Q: The target is a ribosomal protein eL8/eL30/eS12/Gadd45 domain-containing protein from Eubacteriales.

Target sequence: MQIEPLLGLIGLARRAGKLAVGEALTAELVAEGRARAIFLAEDVGEATRRKVMRHDARVPVFRLPCAKAELGRAVGFPDCAVCAMQDIGMAQAAAKKFADSSEENRLAAARVAQKKTRIDSRKGIKKDKKSRG

Starting minibinder: SEFEEAVERGAPVAAEQGLTPAEAEGLREYLQVLYESLSPEGQRAMVAGFRRLAEESRAGRINLLDILVSHSPEELERVFREAAAQ

A: Every structure and outcome discussed here comes from computation, and none from measurement.

Q: Is the E74P variant worth pursuing for binding?

A: No, it is predicted to bind far worse. The binder's Glu74, in helix 5, only grazes the target's Lys123, yet with proline the binder cannot be reliably placed. Proline restricts the backbone and lacks an amide hydrogen, so the cause may be local distortion.

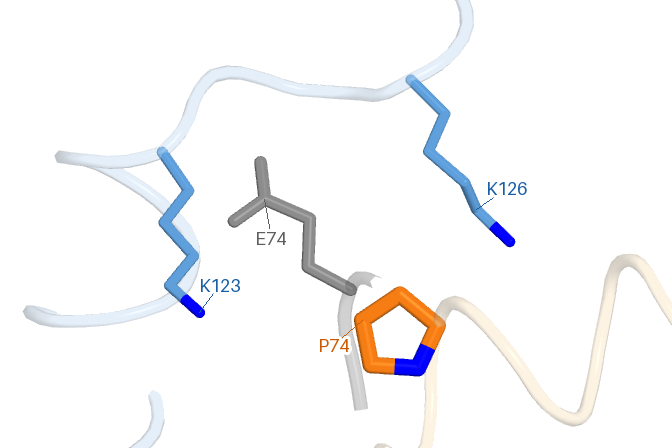
E74P near the target's Lys123 and Lys126, with the old side chain gray, the new one orange and target residues blue. The close-ups each come from a single predicted structure, whose polar contacts are dashed; the text counts only contacts that most of the models share.

Q: Would you label E23Q a gain, a loss or neutral?

A: A large predicted loss. Glu23, in binder helix 2, rests against the target's Gly11 and Arg15 and forms a salt bridge with that arginine. Glutamine is similar in size but uncharged, and no dependable binding arrangement emerges, suggesting that the charge pair is an anchor.

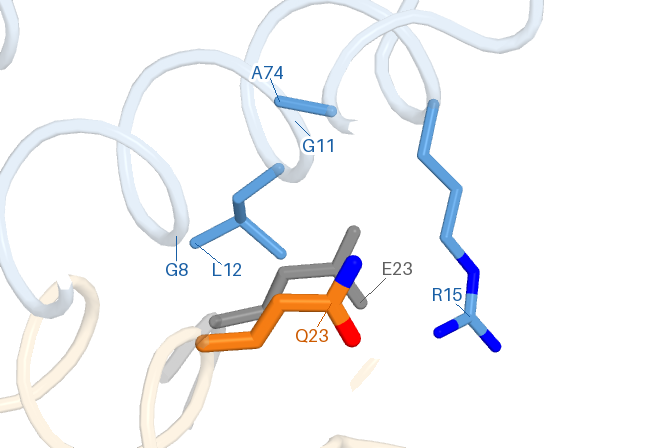
E23Q among the target's Gly8, Gly11, Leu12 and Arg15.

Q: How would E5R+V33L+L68V change engagement with the target?

A: It greatly weakens predicted engagement, leaving the binder's placement uncertain. Val33, in binder helix 2, fits against the target's Gln92, Ala93 and Lys116, while the binder's Glu5 (helix 1) and Leu68 (helix 4) make no consistent contact. The damage cannot be assigned to any one replacement.

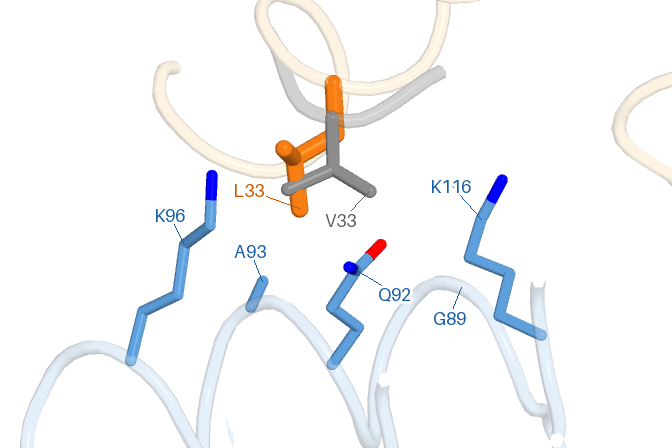
V33L beside the target's Gln92, Ala93, Lys96 and Lys116.

Q: Rate L68I: helps, hurts or neutral?

A: It hurts predicted binding. Neither side chain at this helix 4 position consistently touches the target, so contacts don't explain it. Isoleucine branches close to the backbone and may suit the helix less well.

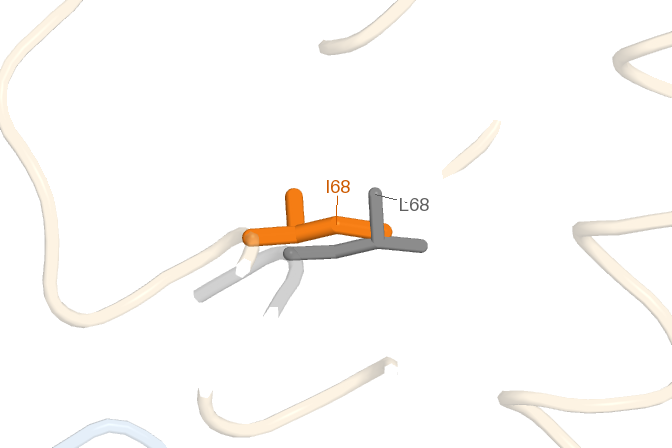
L68I, with no target residue close enough to draw.

Q: Is it true, as my colleague thinks, that V69L binds more poorly than the working design?

A: No, it is predicted to bind more strongly and becomes the working design. In binder helix 4, both residues lie against the target's Leu12 and Ala16, though a backbone hydrogen bond to target Lys18 is absent from this model. The longer leucine probably fills that hydrophobic patch better.

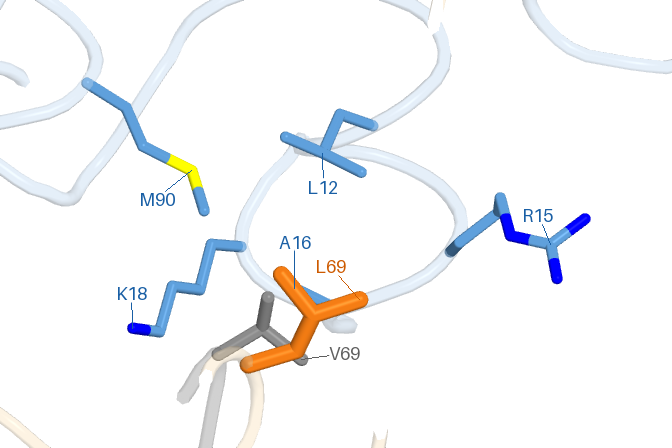
V69L beside the target's Leu12, Ala16 and Lys18.

Q: Real talk, is S37Q bad news for binding?

A: Yes, predicted binding suffers. Ser37, in binder helix 2, brushes the target's Lys116 and Asp120. Glutamine leans on Lys116 while the binder's Val33 loses contact with it, so the longer side chain may disturb nearby packing.

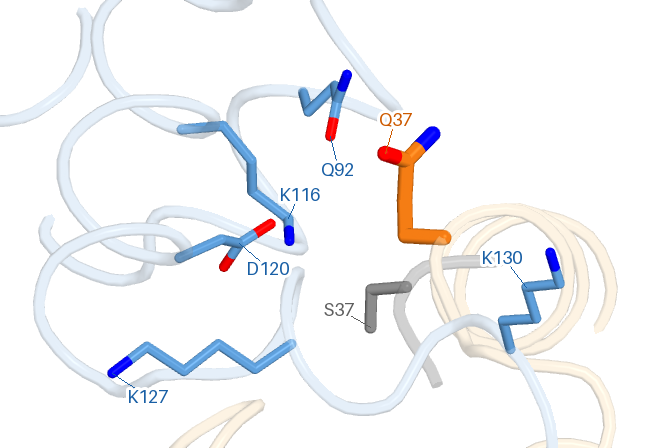
S37Q near the target's Gln92, Lys116 and Asp120.

Q: Is P73S worth pursuing?

A: Yes, it is predicted to bind far better and joins the working design. Pro73, in binder helix 5, hardly reaches the target's Asp87. Serine hydrogen-bonds to Asp87 through both backbone and side chain, and also to the backbone of target Gly89. It supplies an amide hydrogen and a hydroxyl that proline lacks, which likely explains the gain. The binder's Glu74 also trades target Lys123 for Ile88 and Ile119, and binder Leu19 reaches target Leu12.

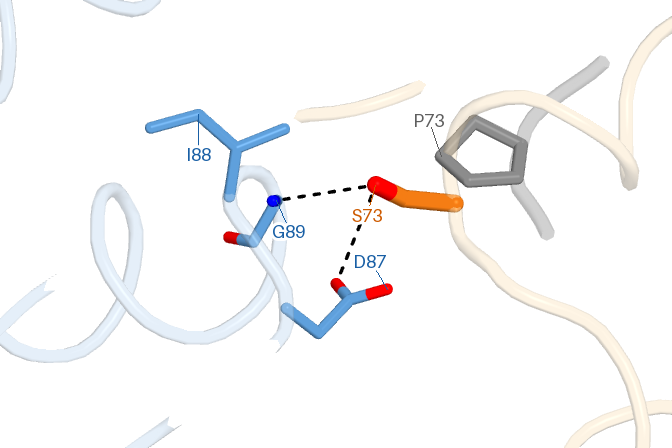
P73S beside the target's Asp87, Ile88 and Gly89.

Q: Is S37N a gain, a loss or neutral?

A: Neutral in the prediction, so serine stays. By now the binder's Ser37 hydrogen-bonds to the target's Lys116; asparagine bonds to target Gln92 instead, and binder Glu74 loses target Ile119. It looks like a roughly even exchange.

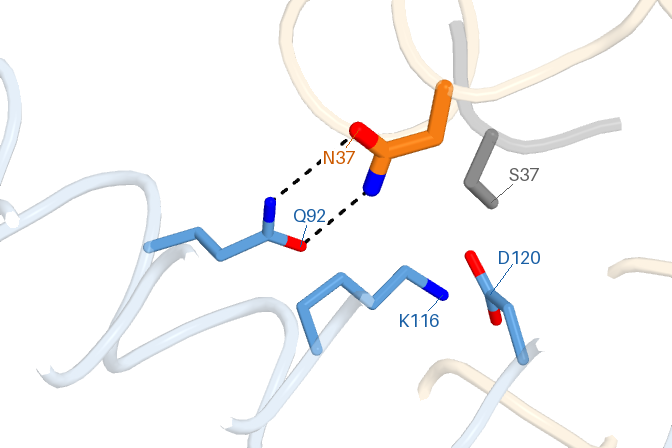
S37N near the target's Gln92, Lys116 and Asp120.

Q: How would E25A change engagement?

A: It weakens modelled engagement. Glu25, in binder helix 2, has no regular partner, whereas alanine touches the target's Pro5. Binder Glu23 gains target Leu12, but the binder's loop residue Leu19 leaves both Leu12 and Arg15. That loss may outweigh the new contacts.

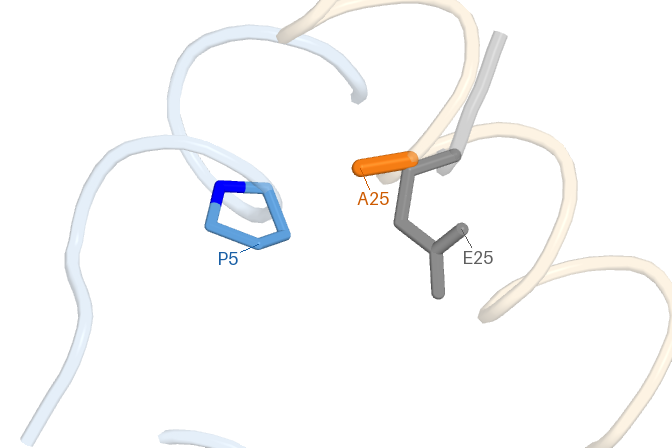
E25A beside the target's Pro5.

Q: Does A15E+S37N+L38M help, hurt or make no difference?

A: It helps predicted binding, and all three replacements enter the working design. The binder's Asn37 hydrogen-bonds to the target's Gln92 and rests on Lys116, serine's former partner. Binder position 15, in helix 1, makes no lasting contact either way, and Met38, in a loop, gives up leucine's faint touch on target Lys123. Binder Glu74 regains a salt bridge to Lys123 and loses target Ile119. S37N alone is neutral, so the source of the gain is unresolved.

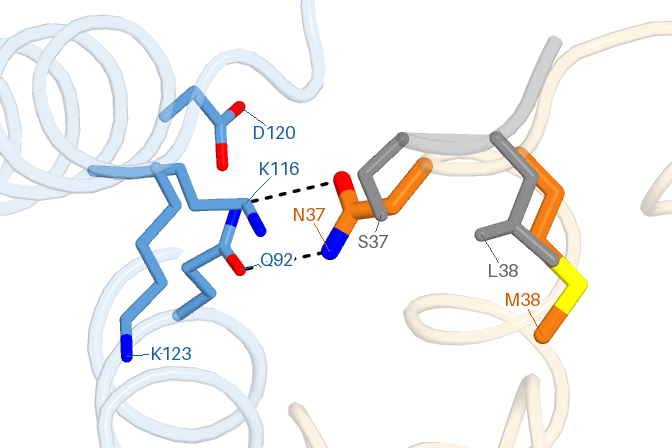
S37N and L38M near the target's Gln92, Lys116, Asp120 and Lys123.

Q: My colleague expects L68I to weaken this working design. Do you agree?

A: Yes, predicted binding falls here too. The binder's Ile68 now just skims the target's Lys18, which hardly explains the drop. Leucine may matter for the shape of helix 4.

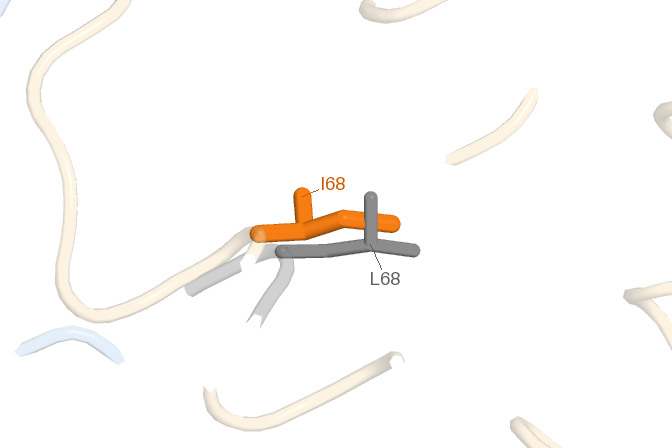
L68I, shown without nearby target residues.

Q: Is A11I bad news for binding?

A: No, predicted binding is about the same, and alanine stays. Neither residue at this helix 1 position holds a target contact. The binder's Leu19 loses the target's Leu12 and Arg15 at no evident cost, which cautions against blaming the E25A result on that loss alone.

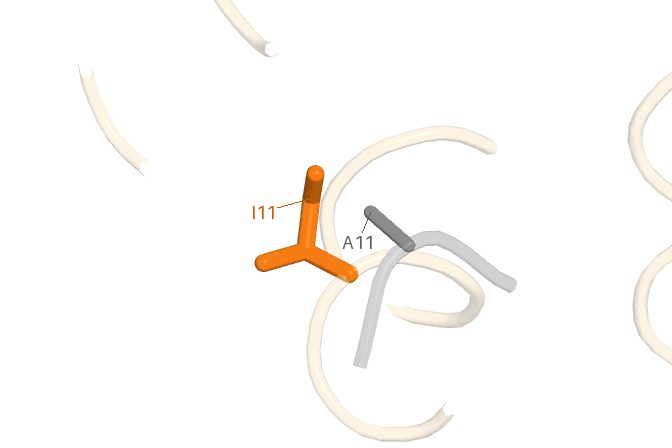
A11I, with no target residue in drawing range.

Q: Is V33F+L69V+H71M worth pursuing?

A: No, it is predicted to bind far worse. The binder's Phe33 keeps the target's Gln92 and Ala93 and adds Lys96, while binder Val69 and the loop residue Met71 retain their predecessors' contacts. Binder Glu23 and Tyr30 gain packing, but Glu29 stops resting on target Lys97, Glu36 loses its salt bridge to target Lys96, and Asn37 its hydrogen bond to target Gln92. Binder Glu74 also nears the like-charged target Asp120. The bulky ring may displace helix 2, but the variant also undoes the favorable V69L, and the effects cannot be separated.

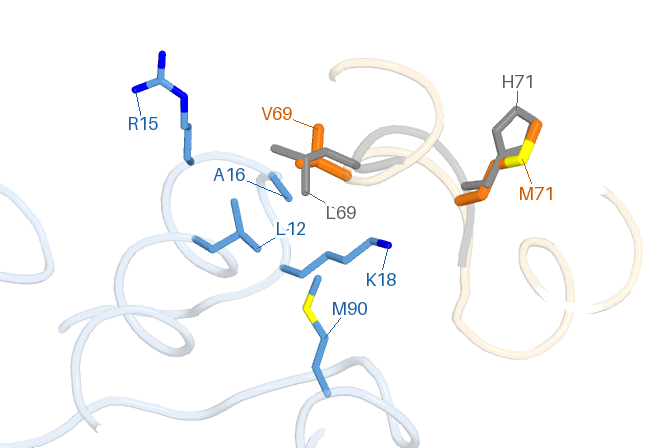
L69V and H71M near the target's Leu12, Ala16 and Lys18.

Q: How would you label A22S: gain, loss or neutral?

A: Neutral for predicted binding, so it isn't kept. Ala22, in binder helix 2, touches the target's Pro5, while serine hydrogen-bonds to the backbone of target Glu4. One small contact seems to substitute for another.

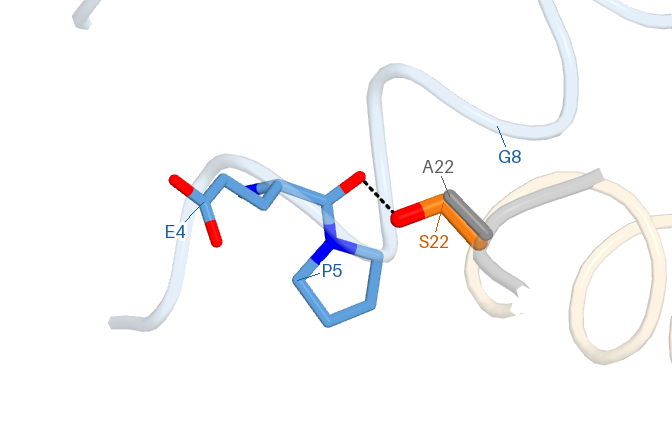
A22S near the target's Glu4, Pro5 and Gly8.

Q: How would E25A change engagement in the current working design?

A: It again weakens predicted engagement. Unlike glutamate, the binder's Ala25 meets the target's Pro5. Binder Ala22 and Glu23 gain target Glu4 and Leu12 respectively, while binder Leu19 loses target Arg15. The contacts give no clear cause; losing negative charge near a basic target surface may contribute.

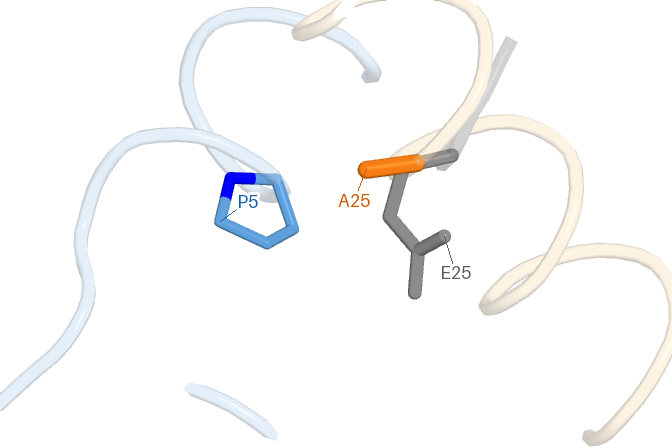
E25A next to the target's Pro5.

Q: Rate G49L: helps, hurts or neutral?

A: It hurts predicted binding badly. Neither residue at this helix 3 position makes a stable target contact, yet the binder's Leu69 loses target Leu12 and its backbone hydrogen bond to target Lys18, which the working design has recovered. Binder Ala22 and Glu25 gain target Glu4 and Pro5. A large side chain replacing glycine may push the binder's helices out of position.

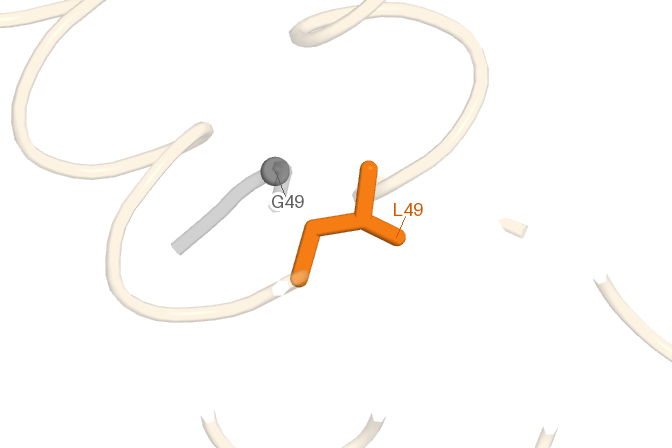
G49L, with no target residue near enough to show.

Q: Which design comes out best overall?

A: The one carrying A15E+S37N+L38M+V69L+P73S. It is predicted to bind far better than the start, with a confidently modelled interface.

Final sequence: SEFEEAVERGAPVAEEQGLTPAEAEGLREYLQVLYENMSPEGQRAMVAGFRRLAEESRAGRINLLDILLSHSSEELERVFREAAAQ

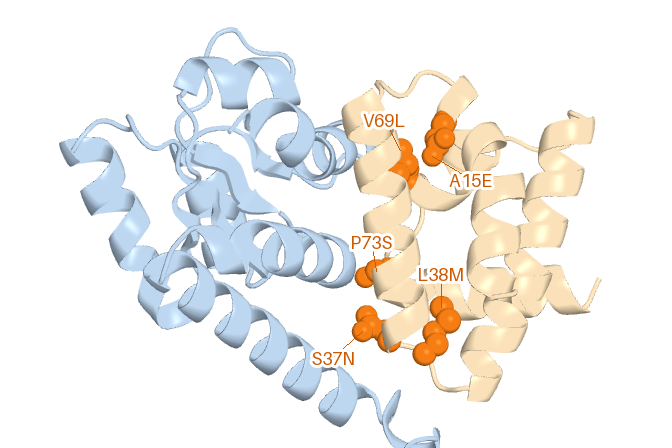
The final complex, with the target pale blue, the binder pale orange and side chains that differ from the start as orange spheres.

Q: What does this target want from a binder?

A: The predictions favor a negative charge at binder position 23 for the target's Arg15, leucine at 69 for its Leu12 and Ala16, and a small hydrogen-bonding serine at 73 for its Asp87 and Gly89. Along binder helix 2, the best model places Leu27, Tyr30 and Val33 against the target, pairs Glu29 and Glu36 with target Lys97 and Lys96, and keeps a short polar residue at 37. Backbone hydrogen bonds reach target Arg15 and Lys18.

In the binder, the predictions disfavor glutamine at 23 or 37, alanine at 25, and proline at 73 or 74. Larger residues at 33 are suspect, though seen only in combinations. They also favor keeping the binder's Gly49 and Leu68, which may support the interface without being part of it.